Antibody Fv variants against a colicin E3-like ribonuclease domain

The target was a bacterial colicin E3-like ribonuclease domain-containing protein.

Target sequence: MRVTRLPVPNPSYLDSAEYLGFVHGAKRWRSQCGQRLYTWDSYHGEIEVFNKRGRHVGVLDALSGNMIKEAVKGRKIDV

Starting Fv, with heavy and light chains each numbered sequentially: VH: QITLKESGPTLVKPTQTLTLTCTVSGFSLTDDDVHWIRQPPGKALEWLGVIEKSGKKDYNAAFMSRLTITKDNSKNQVVLTMNNMDPVDTATYYCAREADTNYYLDYWGQGTLVTVSS VL: DIQMTQSPSSLSASVGDRVTITCKASQDIFNFLAWYQQKPGKAPKLLIYDATKLQTGVPDRFSGSGYGTDFTFTISSLQPEDIATYFCQQYFDDPYTFGQGTKLEIK

Backbone model:
């Protein structure tokens, strides 16, 4: 059986981040320092990281917060 | 062939507004982002800001109160405006391209020296 | 802002020498680092991007290494035309920030 959407784990790395609610149709978080934006990739169960301009900088492991994938060139979110 | 060229006044008096134009060729402003950077004589380069292909902007907080970047896609021009110039703003000003959201700056203009003095 | 600390500030070497320049970021920038060459009165020229990748048209005597906070730029065999100032730049976060540069001279 294939899961179509994975929930944010409880606990997760996002527990320390500020939840911003739905922004342009997707859940969004902000890092404590304010320099990073996060979204949830429910297909892979991973955290997408963006800079304050909405440019993709990498993918974090949902539990540890370790960078597990490099930036995808051209991936962005509206800020 | 990709080129960027800065043009504008080379001498500005304190308190005046600087306006520089970056004219680009070999790429479209609808495809790539353009950054402004300056280099004071004998000092490190300082990033001023960016105007993205979408028209969105981001400025270095140190300059944001007096800095404006605009563009005209059809004229291949990006314009830097900096208010209230001071002698410490004397620098060579560059525009540079960031292609296809690669983040790094692959082509730079030749630069234009702007001197701010009475 | 992310501070980029470069060393040495200047160096003098002979043709054929191996030259090494280092750059340290004040926080983790992963591989979001470029190296530039700037000759007097000229615009910077991109040599290395993503810490290790050689820009098209750049001779392979130039190389970069590192990840995270500590980065190294190497010229494997110095040539006379390599007289320039070299500097690193991070593009992990805005504002983009630059090392103060290393002035390379040939003796």
């Amino acid at each position: 059986m294939r899961v179509t959407r994975l929930p944010v784990p409880n606990p997760s790395y996002l527990d320390s981040a500020e939840y911003l609610g739905f922004v342009h149709g997707a859940k969004r978080w902000r890092s404590q320092c304010g320099q990073r934006l996060y979204t949830w990739d429910s297909y892979h169960g991973e955290i997408e990281v963006f800079n304050k301009r909405g440019r993709h900088v990498g993918v974090l492991d949902a539990l540890s917060g370790n960078m597990i994938k490099e930036a995808v060139k051209g991936r962005k979110i509206d800020v | 062939q990709i080129t960027l060229k800065e043009s504008g006044p080379t001498l500005v008096k304190p308190t005046q507004t600087l306006t520089l134009t970056c004219t680009v060729s070999g790429f479209s402003l609808t495809d790539d982002d353009v950054h402004w950077i300056r280099q004071p004589p004998g000092k490190a380069l300082e990033w001023l800001g960016v105007i993205e292909k979408s028209g969105k902007k981001d400025y270095n907080a140190a300059f944001m109160s007096r800095l404006t970047i605009t563009k005209d896609n059809s004229k291949n021009q990006v314009v830097l405006t900096m208010n209230n110039m001071d002698p410490v703003d004397t620098a060579t000003y560059y525009c540079a391209r960031e292609a296809d959201t690669n983040y790094y700056l692959d082509y730079w203009g030749q630069g234009t020296l702007v001197t701010v003095s009475s | 802002d992310i501070q980029m600390t470069q060393s040495p500030s200047s160096l003098s070497a002979s043709v054929g020498d191996r030259v090494t320049i280092t750059c340290k970021a004040s926080q983790d920038i992963f591989n979001f680092l470029a190296w530039y060459q700037q000759k007097p009165g000229k615009a910077p020229k991109l040599l290395i991007y993503d810490a290790t990748k050689l820009q098209t048209g750049v001779p392979d005597r130039f190389s970069g290494s590192g990840y995270g906070t500590d980065f190294t730029f190497t010229i494997s065999s110095l040539q006379p035309e390599d007289i320039a100032t070299y500097f690193c730049q991070q593009y992990f976060d805005d504002p983009y920030t630059f090392g103060q540069g290393t002035k390379l001279e040939i003796k």

Everything said here about structure and binding came from computational predictions, not from measurements.

The first variant made the mutation heavy Lys56→His in the starting design. This CDR-H2 lysine formed a salt bridge with target Asp78. The predicted outcome was a loss of affinity. The variant could not be placed reliably on the target, but a shorter, mostly uncharged histidine probably failed to keep the bridge. The starting design remained the parent, the best design so far.

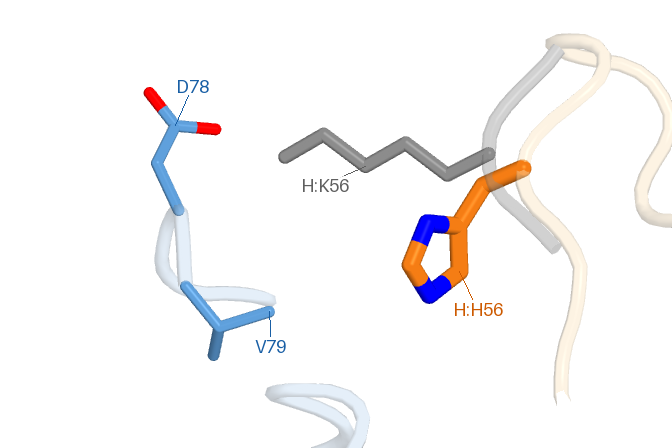
Heavy Lys56→His near target Asp78 and Val79, with the old side chain in gray, the new one in orange and target residues in blue. Only one of the repeated predictions is pictured each time, with dashes for its possible hydrogen bonds; a bond that most other predictions lack is treated as absent in the text.

The next variant combined heavy Asn102→Trp with light Phe92→Glu/Asp94→Gln. The backbone of heavy Asn102 hydrogen-bonded to target Lys73. In CDR-L3, light Phe92 lay against target Arg36 and Val57, while light Asp94 touched target Lys52 and formed a salt bridge with Arg53. What the combination did, basically, was reduce predicted binding sharply. No dependable complex emerged, and this variant alone could not apportion the blame.

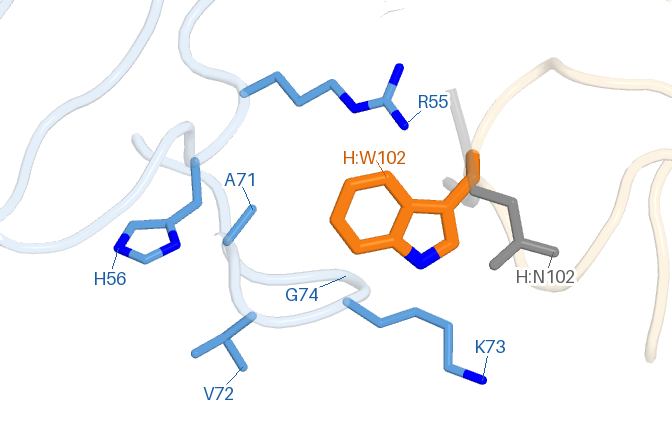
Heavy Asn102→Trp with target Arg55, His56 and Ala71 through Gly74.

Light Asp50→Trp replaced a CDR-L2 aspartate that paired with target Lys73. In summary, it was a predicted setback. The binding geometry was uncertain, though a bulky, neutral ring was presumably a poor substitute for a small acid beside a lysine.

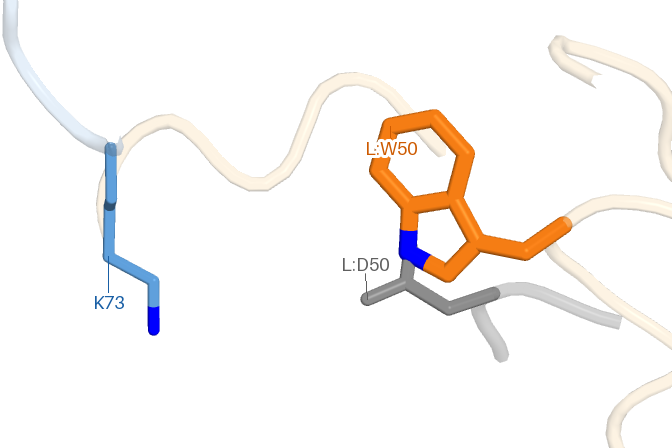
Light Asp50→Trp beside target Lys73.

Light Asp94→Gln, now on its own, altered the residue that rested against target Lys52 and bridged to Arg53. The predicted outcome was weaker affinity, with no trustworthy placement. Glutamine probably gave up the attraction to this basic loop without supplying anything in exchange.

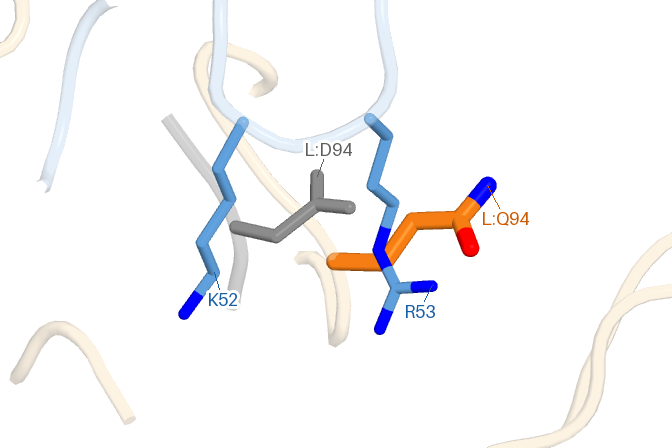
Light Asp94→Gln with target Lys52 and Arg53.

Heavy Asp33→Thr changed a CDR-H1 residue that made a salt bridge with target Arg55. What it did was leave predicted binding about as it was, and the parent was kept. Threonine hydrogen-bonded to the same arginine, and heavy Lys56 gained contact with target Val79. A neutral polar partner apparently sufficed here.

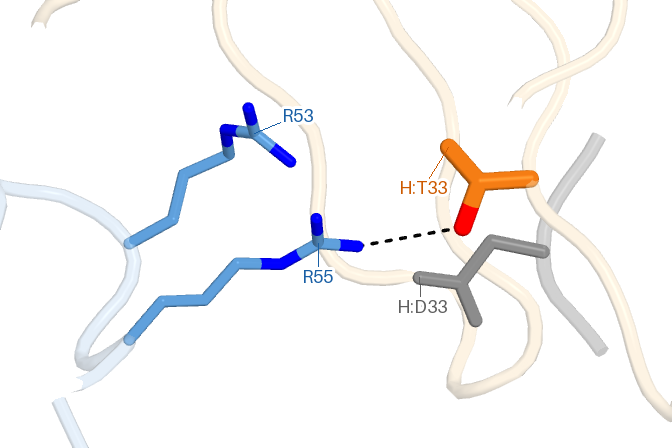
Heavy Asp33→Thr with target Arg53 and Arg55.

Heavy Asn102→Gly removed the side chain of the CDR-H3 residue whose backbone bonded to target Lys73. In sum, this was a predicted improvement, and the variant became the parent. The backbone bond survived, and target Lys73 gained a salt bridge with heavy Glu98 and a hydrogen bond to the backbone of heavy Ala99, while losing its bridge to light Asp50. Light Asp93 also met target Asn51, although heavy Val50 left target Arg53 and heavy Glu52 lost its bridge to target Arg55. Glycine's small size and flexibility may have let the loop settle around the lysine.

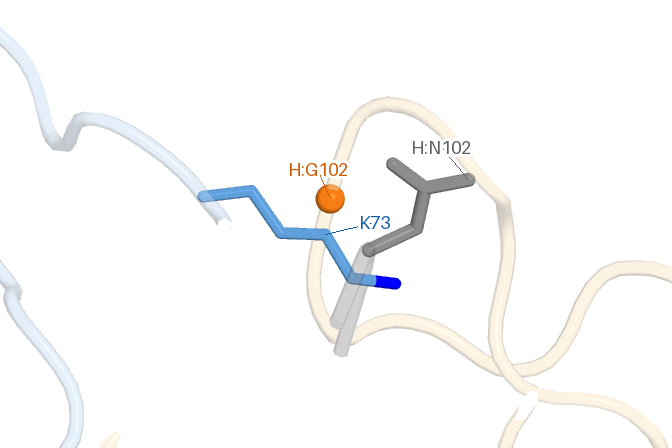
Heavy Asn102→Gly beside target Lys73.

Heavy Tyr103→Ser changed the next residue in that loop. The tyrosine lay against target Arg55, His56 and Lys73 and hydrogen-bonded to the backbone of that histidine. The predicted outcome was a large loss of affinity. No reliable complex was obtained, but serine was probably too short to provide either the ring's packing or its distant hydroxyl.

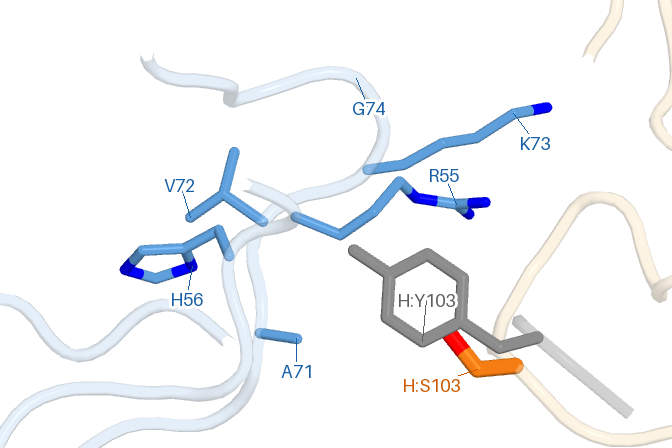
Heavy Tyr103→Ser with target Arg55, His56 and Ala71 through Gly74.

Heavy Gly102→Trp replaced the glycine that held target Lys73 through its backbone. What this did, basically, was cut predicted binding severely, leaving the pose unresolved. With glycine ahead of asparagine and tryptophan far behind, the position seemed to have little room for a side chain, or to need a backbone shape that glycine adopts easily.

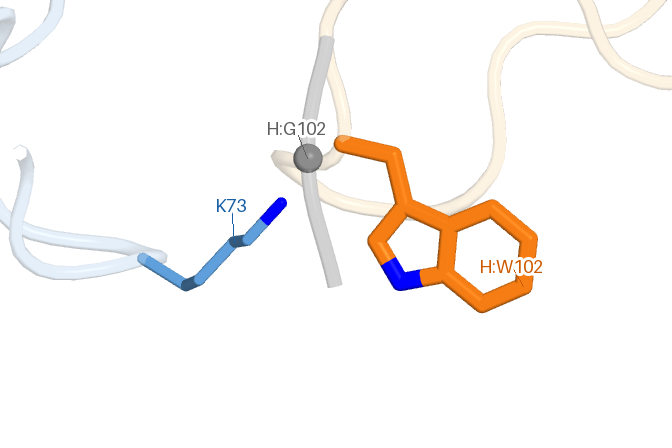
Heavy Gly102→Trp beside target Lys73.

Another variant joined heavy Lys56→Asp/Thr101→Ser to light Asp94→Tyr. In this parent, heavy Lys56 no longer had a stable target contact, and heavy Thr101 only grazed target Lys73. Light Asp94 bridged to target Arg53 and made a backbone hydrogen bond to target Lys52. Taken together, the mutations were a predicted improvement, and all three were carried forward.

Light Tyr94 lay against target Arg53 and bonded to it through the backbone, while neighboring light Asp93 took up a salt bridge with that arginine. Heavy Asp56 and Ser101 were as little engaged as their predecessors, and heavy Glu98 lost a bridge to target Arg55. An aromatic ring with an acid next door may have supplied what glutamine at light position 94 had not, but no single mutation could be credited.

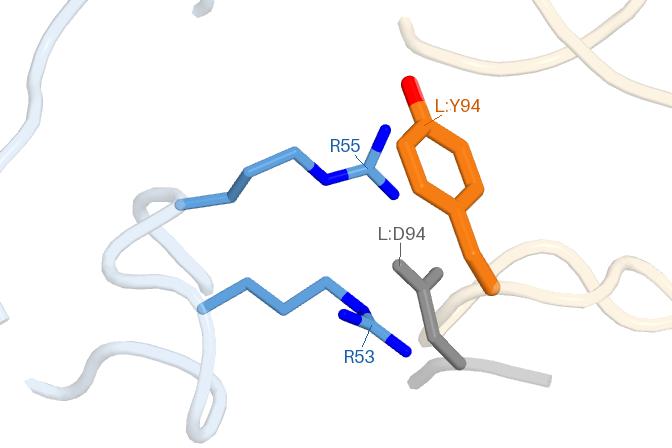
Light Asp94→Tyr with target Arg53 and Arg55.

Heavy Glu52→Phe/Tyr103→Thr came together with light Tyr94→Trp. Heavy Glu52 now paired with target Lys76, heavy Tyr103 held target Arg55, Lys73 and the His56 backbone, and light Tyr94 engaged target Arg53. The predicted outcome was a steep fall in affinity. Heavy Phe52 merely brushed target Arg55, heavy Thr103 touched only that arginine, and light Trp94 lay against target Arg53 and Arg55 without the backbone bond. Among other shifts, heavy Asp58 lost a bridge to target Arg53 and light Asp28 gained one to target Arg36. Losing heavy Tyr103 plausibly contributed, given the serine result, though its share was not isolated.

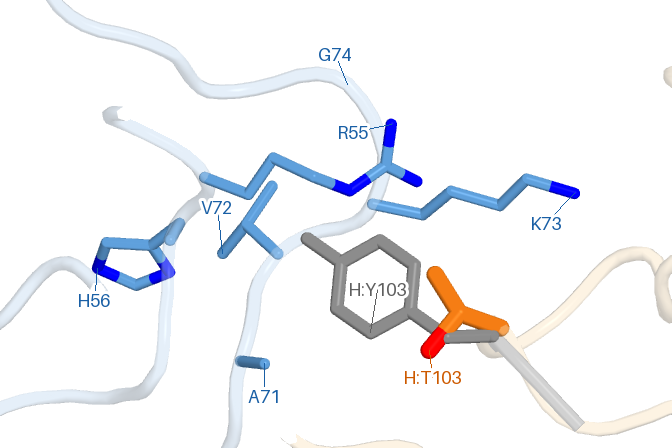
Heavy Tyr103→Thr with target Arg55, His56 and Ala71 through Gly74.

Light Phe30→Leu altered a CDR-L1 ring that rested on target Arg36, Val57 and Met67. What the mutation did was weaken predicted binding greatly. Leucine kept the valine and methionine contacts but lost the arginine. Light Asp93 also traded a salt bridge with target Lys52 for simple contact, and new bonds from light Asp28 to target Arg36 and from the light Phe92 backbone to target Arg55 did not compensate. A flat aromatic face probably suited this patch, since it can cover both an arginine and nonpolar side chains.

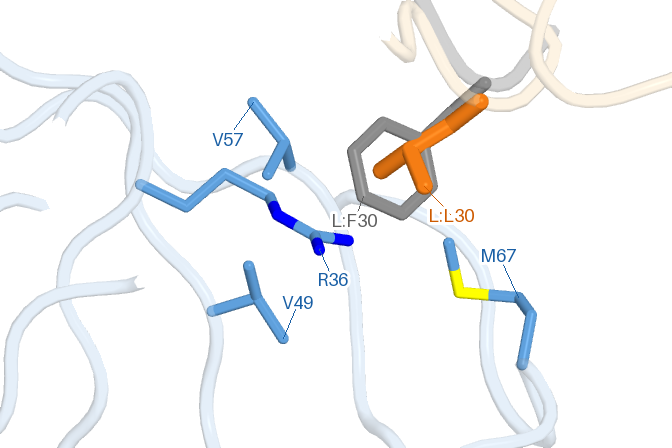
Light Phe30→Leu with target Arg36, Val49, Val57 and Met67.

Heavy Asp32→Asn neutralized a CDR-H1 residue that had no lasting contact with the target. In summary, predicted affinity hardly moved, and the parent stayed. Asparagine found no regular partner either, suggesting that this charge mattered little.

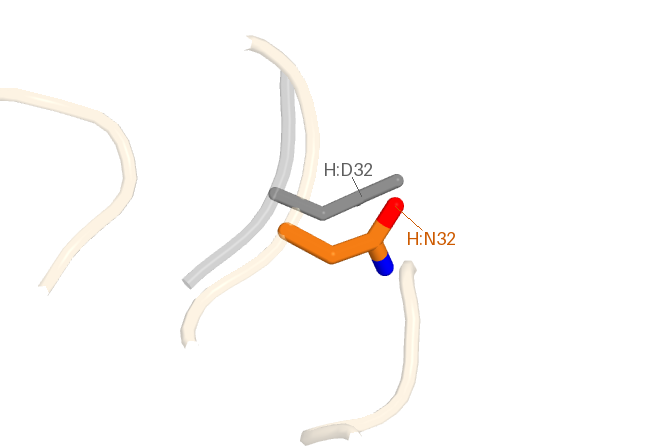
Heavy Asp32→Asn, with no target residue near enough to be drawn.

Heavy Tyr103→Ile put a branched aliphatic side chain in place of the tyrosine that contacted target Arg55, Lys73 and the His56 backbone. The predicted outcome was a large loss of affinity, and no convincing pose was found. Hydrophobicity alone seemed insufficient, and like serine and threonine, isoleucine lacked the ring and the reach of tyrosine.

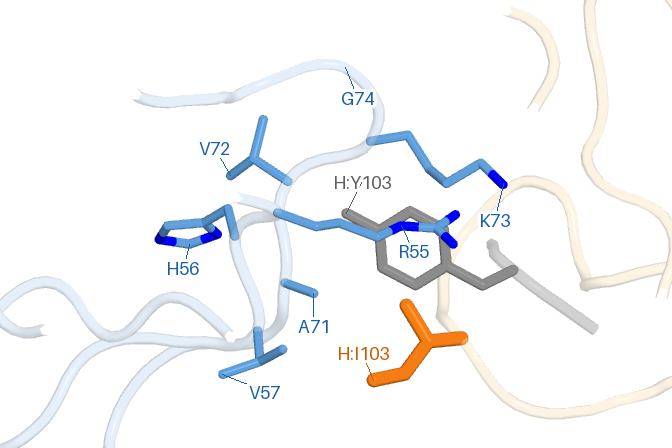
Heavy Tyr103→Ile with target Arg55 through Val57 and Ala71 through Gly74.

Heavy Glu52→Asp/Glu98→Gln was combined with light Tyr96→Phe. The two glutamates formed salt bridges with target Lys76 and Lys73, respectively, and the tyrosine hydrogen-bonded to target Arg55. What these mutations did, basically, was reduce predicted binding drastically. The new contacts could not be established. Each change was conservative, but one shortened an acid, one removed a charge and one removed a hydroxyl, so several polar links may have weakened at once.

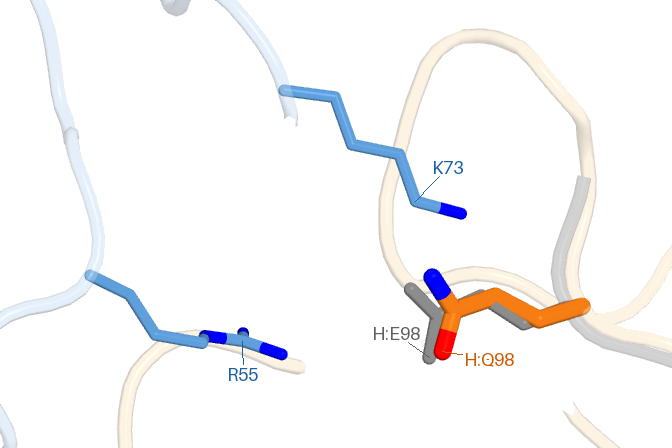
Heavy Glu98→Gln, laid onto the parent's pose, with target Arg55 and Lys73.

Light Phe32→Leu replaced the CDR-L1 ring that sat against target Val57 and Ala71. In short, it was a predicted improvement, and this variant became the parent. Leucine kept only the valine contact, but its neighbors gained: light Phe30 shifted from target Val57 to Val49 and Leu60, and light Asn31 reached target Met67. The smaller side chain probably let the loop fit this hydrophobic surface more closely. The same substitution thus had opposite predicted effects just two positions apart.

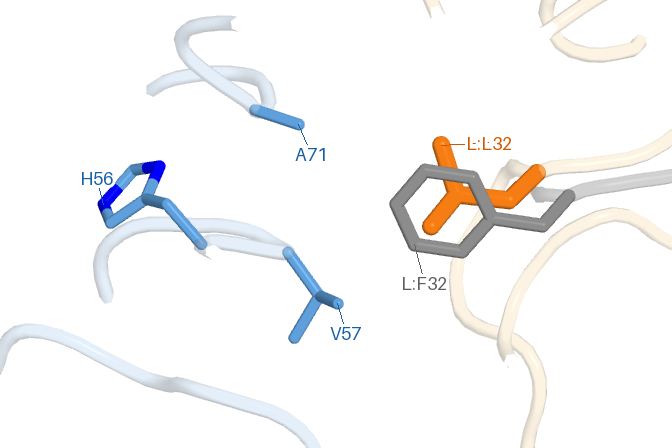
Light Phe32→Leu with target His56, Val57 and Ala71.

Heavy Asp100→Glu was tried with light Asp93→Asn/Tyr94→Lys. Heavy Asp100 made only glancing contact with target Lys73. Light Asp93 hydrogen-bonded to target Asn51 and bridged to target Arg53, which light Tyr94 also held. The predicted outcome was much lower affinity. Heavy Glu100 remained marginal, and light Asn93 contacted target Gln35, Asn51 and Lys52 but made no salt bridge. Light Lys94 left target Arg53 and brought its positive charge close to target Arg55. Repulsion and the lost acid may have outweighed new salt bridges elsewhere, although the effects could not be separated.

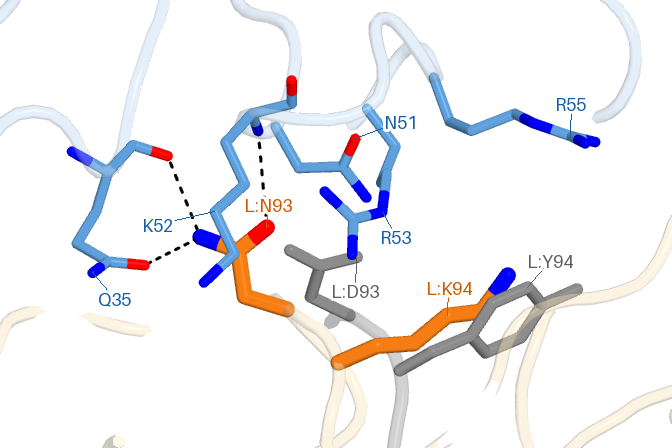
Light Asp93→Asn/Tyr94→Lys with target Gln35, Asn51, Lys52, Arg53 and Arg55.

Light Phe30→Tyr added a hydroxyl to the ring that now covered target Arg36, Val49, Leu60 and Met67. What it did was leave predicted binding essentially unchanged, so it was not carried forward. Tyrosine hydrogen-bonded to target Arg36, as did the backbone of light Asp28, and kept most of the packing while exchanging target Met67 for Val57. Set beside the leucine result, this suggested that the ring was the important feature.

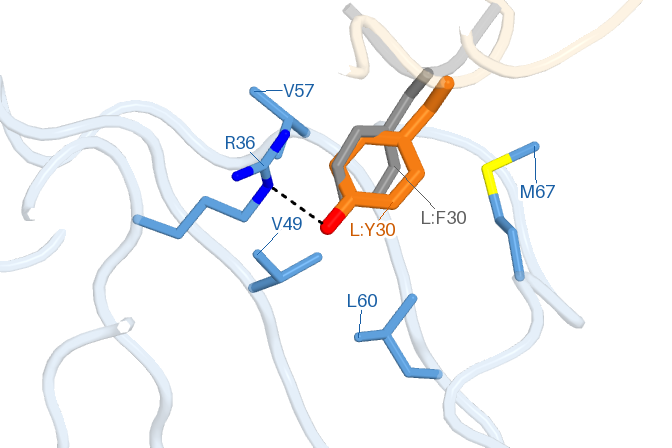
Light Phe30→Tyr with target Arg36, Val49, Val57, Leu60 and Met67.

The best design overall carried heavy Lys56→Asp/Thr101→Ser/Asn102→Gly and light Phe32→Leu/Asp94→Tyr. It was predicted to bind far better than the starting design, and its interface was modelled with confidence.

Final sequence: VH: QITLKESGPTLVKPTQTLTLTCTVSGFSLTDDDVHWIRQPPGKALEWLGVIEKSGDKDYNAAFMSRLTITKDNSKNQVVLTMNNMDPVDTATYYCAREADSGYYLDYWGQGTLVTVSS VL: DIQMTQSPSSLSASVGDRVTITCKASQDIFNLLAWYQQKPGKAPKLLIYDATKLQTGVPDRFSGSGYGTDFTFTISSLQPEDIATYFCQQYFDYPYTFGQGTKLEIK

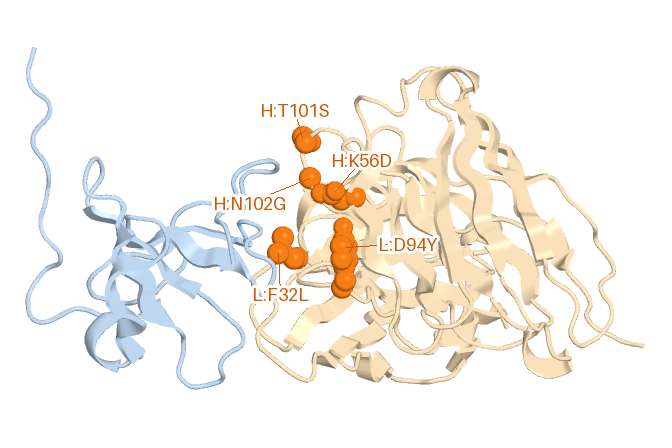
The whole final complex, with the target in pale blue, the binder in pale orange and side chains that differ from the start as orange spheres.

The predictions favored a binder that engaged three neighboring parts of this target. Around target Lys73, they favored a CDR-H3 with glycine at heavy position 102 and tyrosine at heavy 103, which also reached target Arg55 and the His56 backbone. Heavy Glu98 supplied the countercharge, though it was never mutated alone. On the hydrophobic surface of target Val49, Val57, Leu60 and Met67, bordered by Arg36, they favored an aromatic ring at light 30 and leucine over phenylalanine at light 32, with light Phe92 also covering target Val57. At target Asn51 and Arg53, the favored arrangement was light Asp93 beside light Tyr94, supported by heavy Asp58, although that evidence came from contacts and combined mutations.

The predictions tolerated neutral polar residues at heavy 32 and 33. They went against tryptophan at heavy 102 or light 50, against removing the ring at heavy 103 or light 30, and against combinations that stripped polar partners from the target's basic residues or placed a positive charge beside them.